The target is diadenosine tetraphosphate (Ap4A) hydrolase from Cohaesibacter, or possibly one domain of it. The site lies where the target's last helix runs beside a stretch of strand, forming a hydrophobic patch with charged residues around its edge.

Target sequence: MVEFTLDPQLKADSLPLAELKLCTVRLMNDSNFPWLVMIPQIAGAEELIDLTPKDQHRLTDEIARVSKVLQAETGCDKLNVASLGNQVRQLHIHVIARFEGDAAWAGPIWGKMPARPYEKASACTLIERIAAALL

The starting design is a 94-residue minibinder: SDDGATPEERAIEAQFSRDLQALIRKLEGKGDKSPGDKRAIDASKFLVRLIEEQWSELAQVFAANEAKRPGVNPEFKKILERFLASMKAAKARQ

Structure prediction before any mutation:
């Protein structure tokens, strides 16, 4: 049975944010960084090359769309875009707003510090702003 | 998630989700989609996800903001307003 379902770890670590044509978009529940994750809703996809060329192009367009909105809404100094599948095998793309002087600057955010969950009201405000801009 | 919703509120949310899914099917079947139609599709899909994951308060905030947007699809607006009114009435009975 090959039906798309969101990886349980990704679901546990994130909050719903938007539904695009290809990707579901989520906010990683770590208030240290404005950190979105995009999951192509293609069952069994683990690597970019598991997608058809058409879906690879659609993914790229959606990454650009999400990136532009995140940059505009946060005013970040840089964006980091990455996919790391060693632990969570389901294909997922991180889009992270980075600031000079943020907690992990100038390195990647992985393994730097424990996640700091959002307060619910803060998460709702940020999610609503980003979702409204993405649609 | 929002574990505080009452059975009445969950029933209103379930009807809202059904109405949104029906609207999505209707609008996706249209040949010529306006910008308001396209946004209604995307916004409806997000709202359905929020209901599924029991983010009731965010769903209400997002619905309220969408209903006020210039150019909102009229059928979408009616669904949003009905949901918001029903939820307000349910809360008043508590």
């Amino acid at each position: 049975m090959v039906e798309f379902t969101l990886d349980p770890q990704l679901k546990a670590d994130s909050l719903p944010l938007a539904e695009l044509k290809l990707c579901t978009v989520r906010l990683m529940n770590d208030s240290n960084f404005p950190w979105l994750v995009m999951i192509p809703q293609i069952a069994g996809a683990e690597e970019l090359i598991d997608l058809t060329p058409k879906d690879q192009h659609r993914l790229t367009d959606e990454i650009a769309r999400v990136s532009k909105v995140l940059q505009a809404e946060t005013g970040c100094d840089k964006l980091n875009v990455a996919s790391l599948g060693n632990q969570v095998r389901q294909l997922h793309i991180h889009v992270i707003a980075r600031f000079e002087g943020d907690a992990a600057w100038a390195g990647p955010i992985w393994g730097k510090m424990p996640a700091r969950p959002y307060e619910k009201a803060s998460a709702c405000t940020l999610i609503e702003r980003i979702a409204a801009a993405l649609l | 998630s929002d574990d505080g919703a009452t059975p009445e509120e969950r029933a209103i949310e379930a009807q809202f989700s059904r109405d949104l899914q029906a609207l999505i099917r209707k609008l996706e079947g249209k040949g010529d989609k306006s910008p308001g139609d396209k946004r209604a599709i995307d916004a409806s899909k997000f709202l359905v996800r929020l209901i599924e994951e029991q983010w009731s308060e965010l769903a209400q905030v997002f619905a309220a903001n969408e209903a006020k947007r210039p150019g909102v699809n009229p059928e979408f607006k009616k669904i949003l307003e009905r949901f918001l009114a029903s939820m307000k009435a349910a809360k008043a009975r508590q």

The binder's second and third helices and the loop between them face the site. Its F46, L50, W55 and L58 cover the target's L15, P16, L17, C124 and I127, while its R49 and E53 form salt bridges with the target's E19 and R26, respectively. All structures and changes in binding here are computed predictions, not measurements.

What does the replacement N65R do in the binder's third helix? The predicted effect is positive. Asparagine hydrogen-bonds to the target's E128, whereas the longer, positively charged arginine lies against it and forms a salt bridge, which probably explains the gain. The binder's D2 also pairs with the target's K120. This candidate becomes the running best.

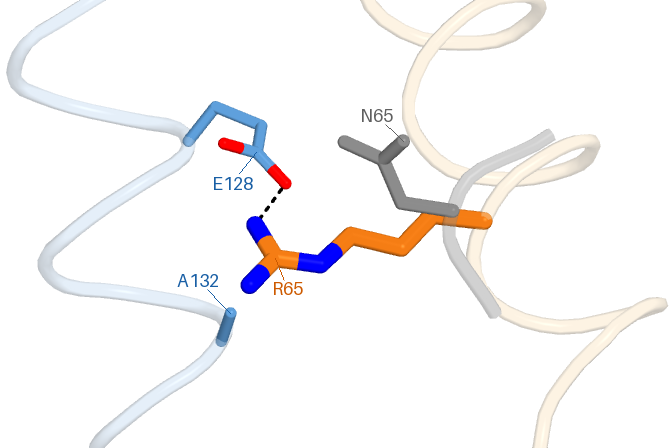
N65R beside the target's E128 and A132, with the old side chain in gray, the new one in orange and target residues in blue. These views use one predicted model apiece and draw its polar contacts as dashes; only those that persist from model to model count as bonds in the text.

What happens with E53D, in the second helix? The predicted effect is strongly negative, and the binder cannot be placed with confidence. Glutamate rests against the target's K11 and P16 and pairs with its R26. Aspartate keeps the charge but is one carbon shorter, so reach appears to matter.

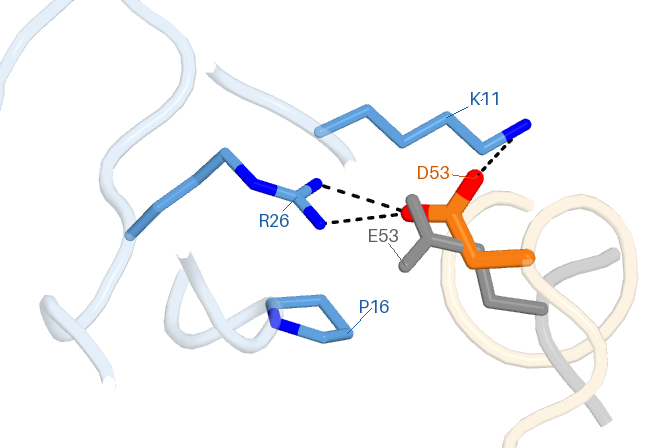
E53D with the target's K11, P16 and R26.

How about D42N in the second helix with E66N in the third? Together they have a negative predicted effect. Position 42 stays against the target's L135, while position 66 goes from grazing that residue to grazing the target's E128. The binder shifts and its R39 loses hold of L135, though neither replacement can be singled out as the cause.

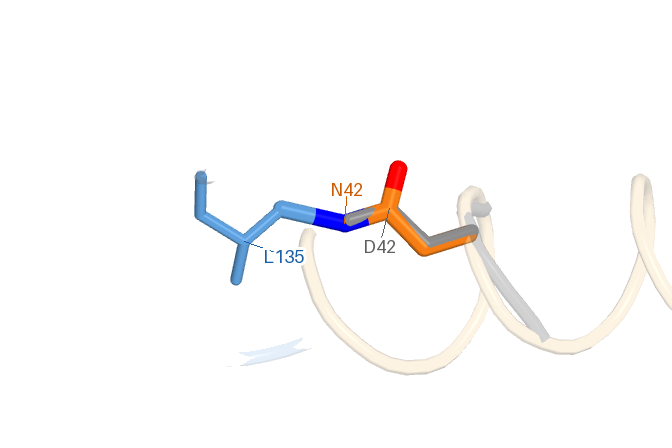
D42N near the target's L135, with the old binder overlaid on the new pose.

And D42V on its own? The predicted effect is negative. Valine meets the target's L135 just as aspartate does, so the local contacts offer little explanation. Farther away, the binder's D2 and W55 both lose touch with the target's K120.

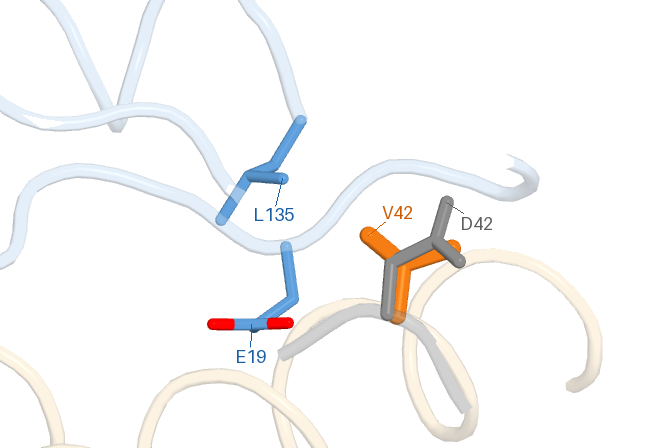
D42V with the target's E19 and L135.

What comes of combining D2N, in the opening loop, with R39Y and R49A in the second helix? The predicted effect is negative and large, with no reliable complex. In the running best, D2 pairs with the target's K120, R39 hydrogen-bonds to its L135 backbone, and R49 has a salt bridge to its E19 and a hydrogen bond to its Q41. Removing all three charged side chains may cost too many polar anchors.

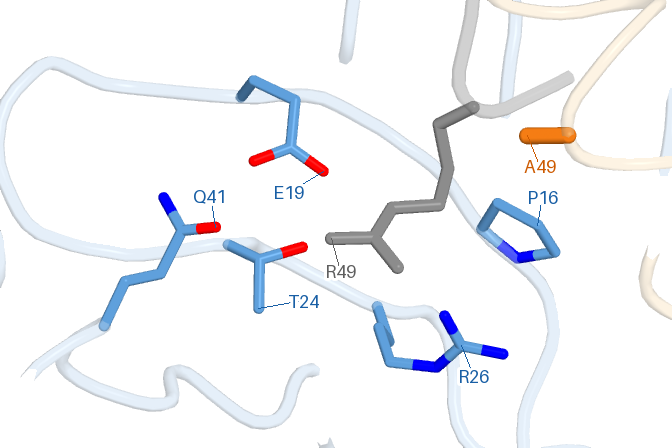
R49A among the target's P16, E19, R26 and Q41.

How does a candidate with D2K, R49N and R65V fare? Here too the predicted effect is strongly negative, and no dependable pose emerges. The original residues form salt bridges with the target's K120, E19 and E128, respectively. None of the new side chains can keep those pairings, but their separate costs are unknown.

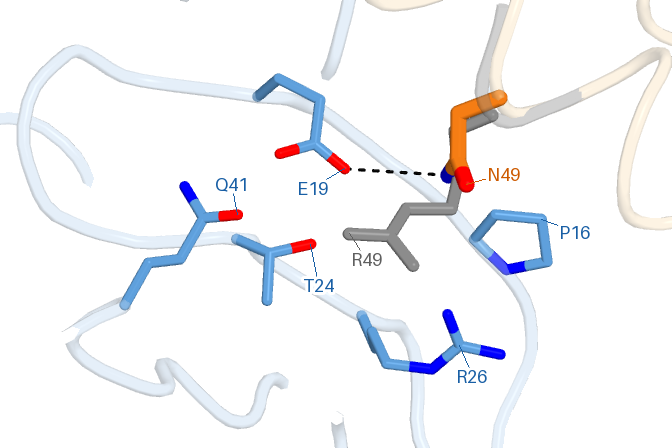
R49N with the target's E19, T24, R26 and Q41.

What if the second helix takes D42A and R49G? The predicted effect is strongly negative, leaving the binder's placement uncertain. The side chains that meet the target's L135 and E19 are cut back, and glycine also tends to destabilize helices. Either could contribute.

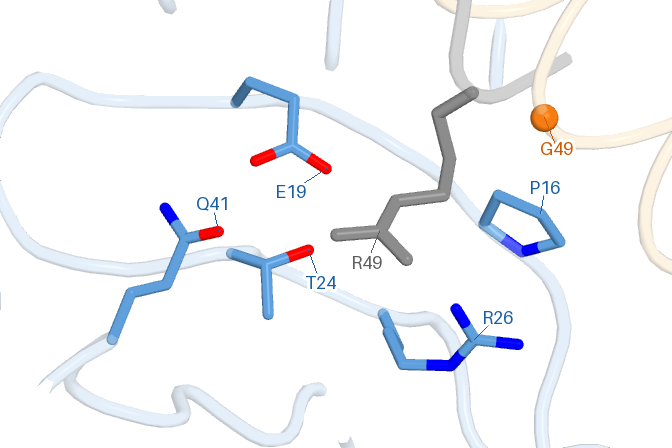
R49G near the target's P16, E19, R26 and Q41.

What do S1W, at the binder's tip, and L58V, in the third helix, do together? Their predicted effect is negative. Tryptophan leans on the target's K120, which serine only brushes. Leucine spans the target's C124, I127 and E128, but valine reaches only C124. Thinner packing there is a plausible cost, even though the binder's W55 and V61 pick up contacts nearby.

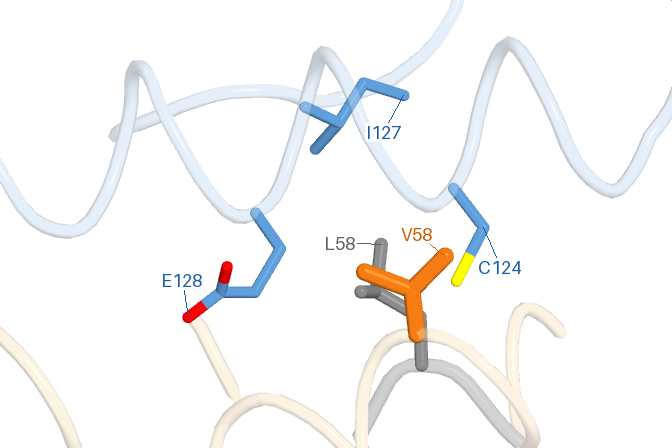
L58V facing the target's C124, I127 and E128.

How does R39W work alongside W55Y, in the loop between the contact helices? The predicted effect comes out negative. Position 39 gives up its hydrogen bond to the target's L135 and settles against A132. At position 55, tyrosine keeps the target's L15 and P16 and hydrogen-bonds to its S14 backbone, but lacks tryptophan's reach to K120 and C124. The whole binder also moves, making the cause hard to assign.

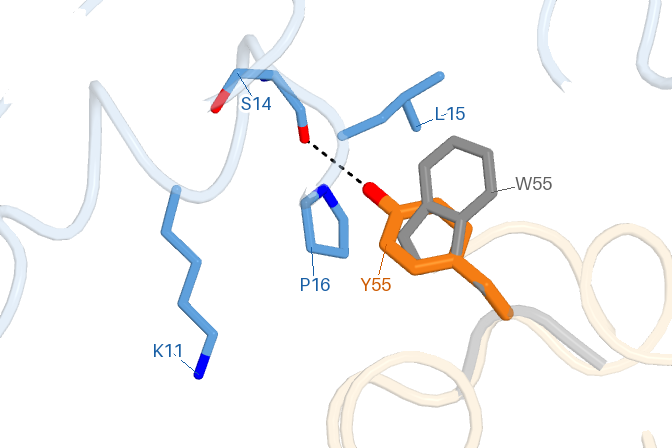
W55Y with the target's K11, S14, L15 and P16, the old binder overlaid on the new pose.

What about R39W alone? Its predicted effect is negative. Arginine lies against the target's L135 and bonds to its backbone, while this tryptophan finds no lasting partner. The binder shifts, separating its K45 from the target's E19. In these surroundings, the ring seems to offer too little in exchange for arginine's contacts.

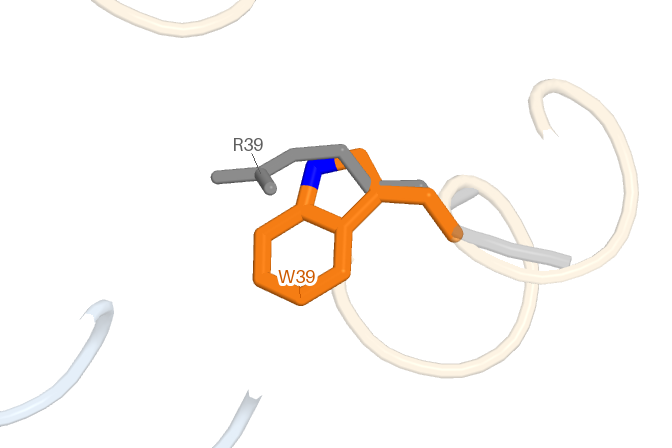
R39W, with the old binder superimposed on the new pose and no target residue close enough to draw.

How does E52Y, in the second helix, turn out? It has a large negative predicted effect, and no convincing pose is found. Glutamate here has no stable contact with the target, so the contacts do not explain the result.

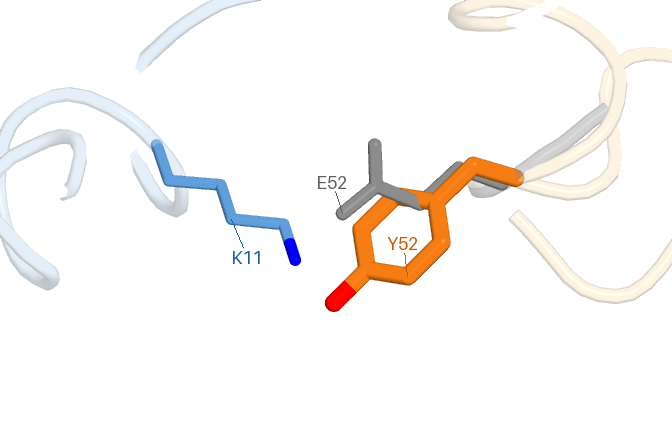
E52Y with the target's K11.

What does S1D do at the start of the chain? The predicted effect is about neutral. Serine only skims the target's K120, and aspartate makes no consistent contact. The salt bridge from the binder's D2 to K120 disappears, suggesting that it contributes little.

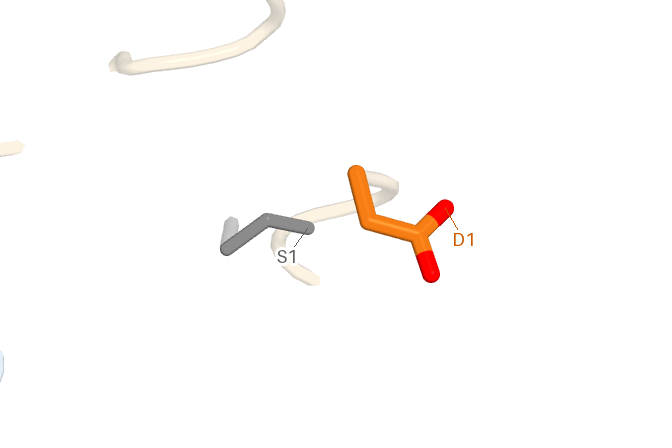
S1D, with the old binder overlaid on the new pose and no target residue near enough to show.

What follows from R49Y in the second helix, with F62V and E66S in the third? The predicted effect is strongly negative, with no trustworthy placement of the binder. Tyrosine cannot reproduce arginine's salt bridge to the target's E19, and valine offers less surface than the phenylalanine resting on the target's L135. The binder's E66 only grazes that leucine, so the first two replacements are likelier causes, although none is tested alone.

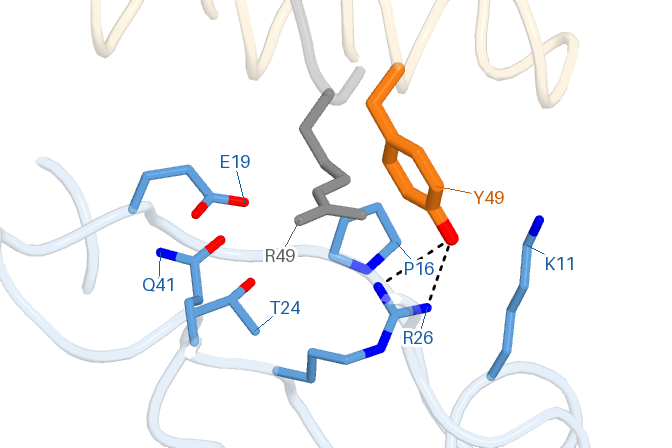
R49Y among the target's P16, E19, R26 and Q41.

What about S1N, back at the binder's tip? The predicted effect is essentially neutral. Serine's light touch on the target's K120 is lost, and asparagine finds no regular partner. The binder's D2 loses its salt bridge, while its W55 gains contact with the target's I127. The tip seems tolerant of small polar residues.

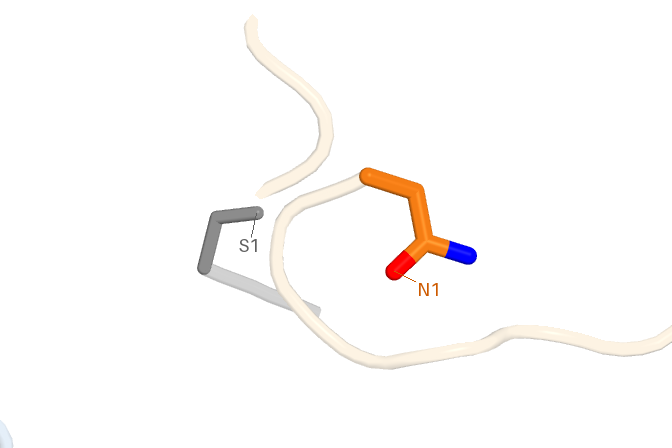
S1N, with the old binder superimposed on the new pose and no target residue within drawing range.

What happens when the second helix takes R39W, F46I and L50M at once? The predicted effect is strongly positive. The binder shifts, and position 39 leaves the target's L135 to lie across its E128, A131 and A132, where the small alanines leave room for a broad ring. Phenylalanine at 46 touches the target's P16, L17, A18 and A131, whereas isoleucine meets L17 and I127. Methionine keeps leucine's contact with the target's P16.

Since R39W alone is unfavorable, its value appears to depend on its neighbors. Perhaps the smaller residue at 46 lets the ring settle, though no candidate isolates F46I or L50M. All three join N65R in the running best.

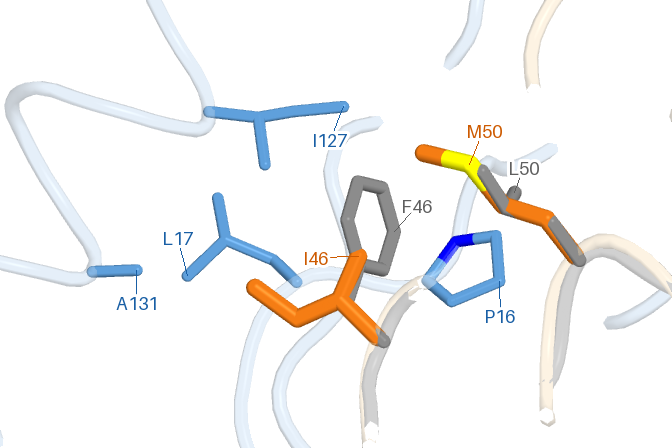
F46I and L50M with the target's P16, L17, I127 and A131, the old binder overlaid on the new pose.

How do W39Y, R49A and W55Q fare together? The predicted effect is negative. Tyrosine at 39 meets the target's L135 instead of covering E128, A131 and A132. Alanine at 49 still touches the target's P16 but cannot pair with its E19, and glutamine at 55 only brushes the target's L15, where tryptophan sits. The binder's I46 also loses the target's I127. Any of these losses could contribute.

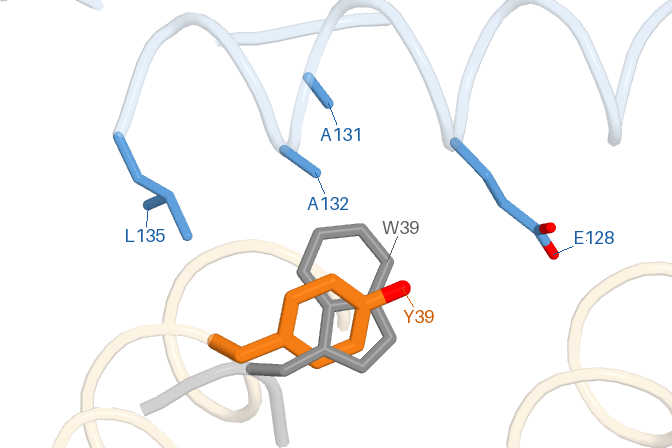
W39Y with the target's E128, A131, A132 and L135.

And what does D42V do with R69H, in the loop after the third helix? The pair has a positive predicted effect. Aspartate at 42 rests on the target's L135, while valine only skims its A131 and L135. Arginine at 69 grazes the target's E128, and histidine has no lasting partner. Neither change explains the gain, although the binder's K38 now leans on L135. D42V alone is unfavorable in the earlier setting, so the difference may come from R69H or from the repacked second helix. Both replacements are carried forward.

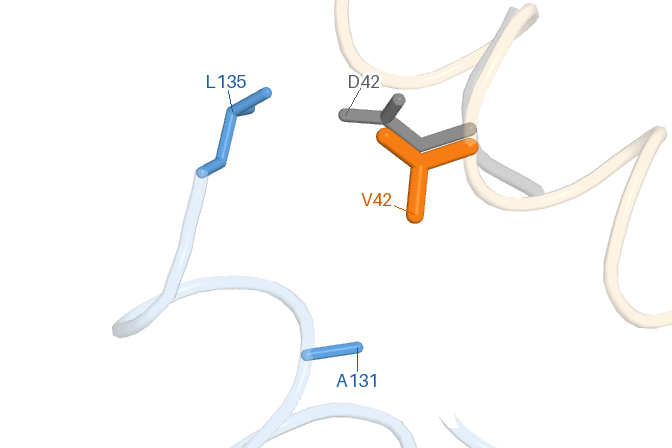
D42V beside the target's A131 and L135.

That candidate is the best overall. It carries R39W, D42V, F46I, L50M, N65R and R69H, and their combined predicted effect relative to the start is strongly positive, with a confidently modelled interface.

Final sequence: SDDGATPEERAIEAQFSRDLQALIRKLEGKGDKSPGDKWAIVASKILVRMIEEQWSELAQVFAAREAKHPGVNPEFKKILERFLASMKAAKARQ

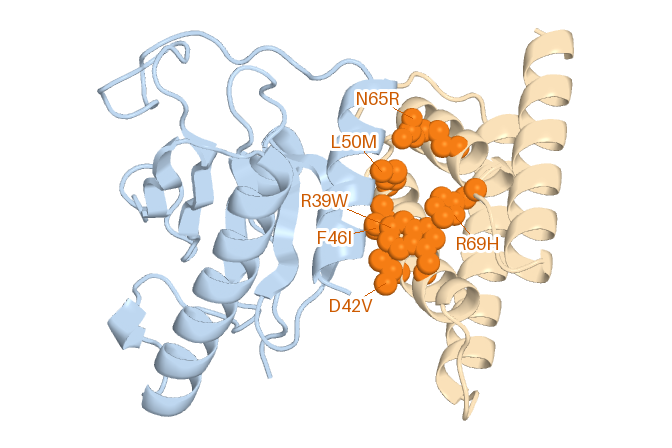
The whole final complex, with the target in pale blue, the binder in pale orange and the side chains that differ from the start as orange spheres.

For this target, the predictions favor a hydrophobic center whose side chains fit together as a set. In the best arrangement, the binder's W39 lies over the target's E128, A131 and A132, its I46 meets L17 and I127, and its M50 covers P16. Its W55 and L58 rest on the target's L15, and candidates that shrink either fare worse, though always alongside other replacements.

Around that center, the predictions favor long side chains with complementary charges: arginine at 49 for the target's E19, glutamate at 53 for its R26, and arginine at 65 for its E128. Single replacements support the choices at 53 and 65, while the case for 49 rests on combinations. The changes to avoid are shortening the binder's E53, giving up its R49, putting tyrosine at 52, and introducing tryptophan at 39 or valine at 42 without the replacements that accompany them.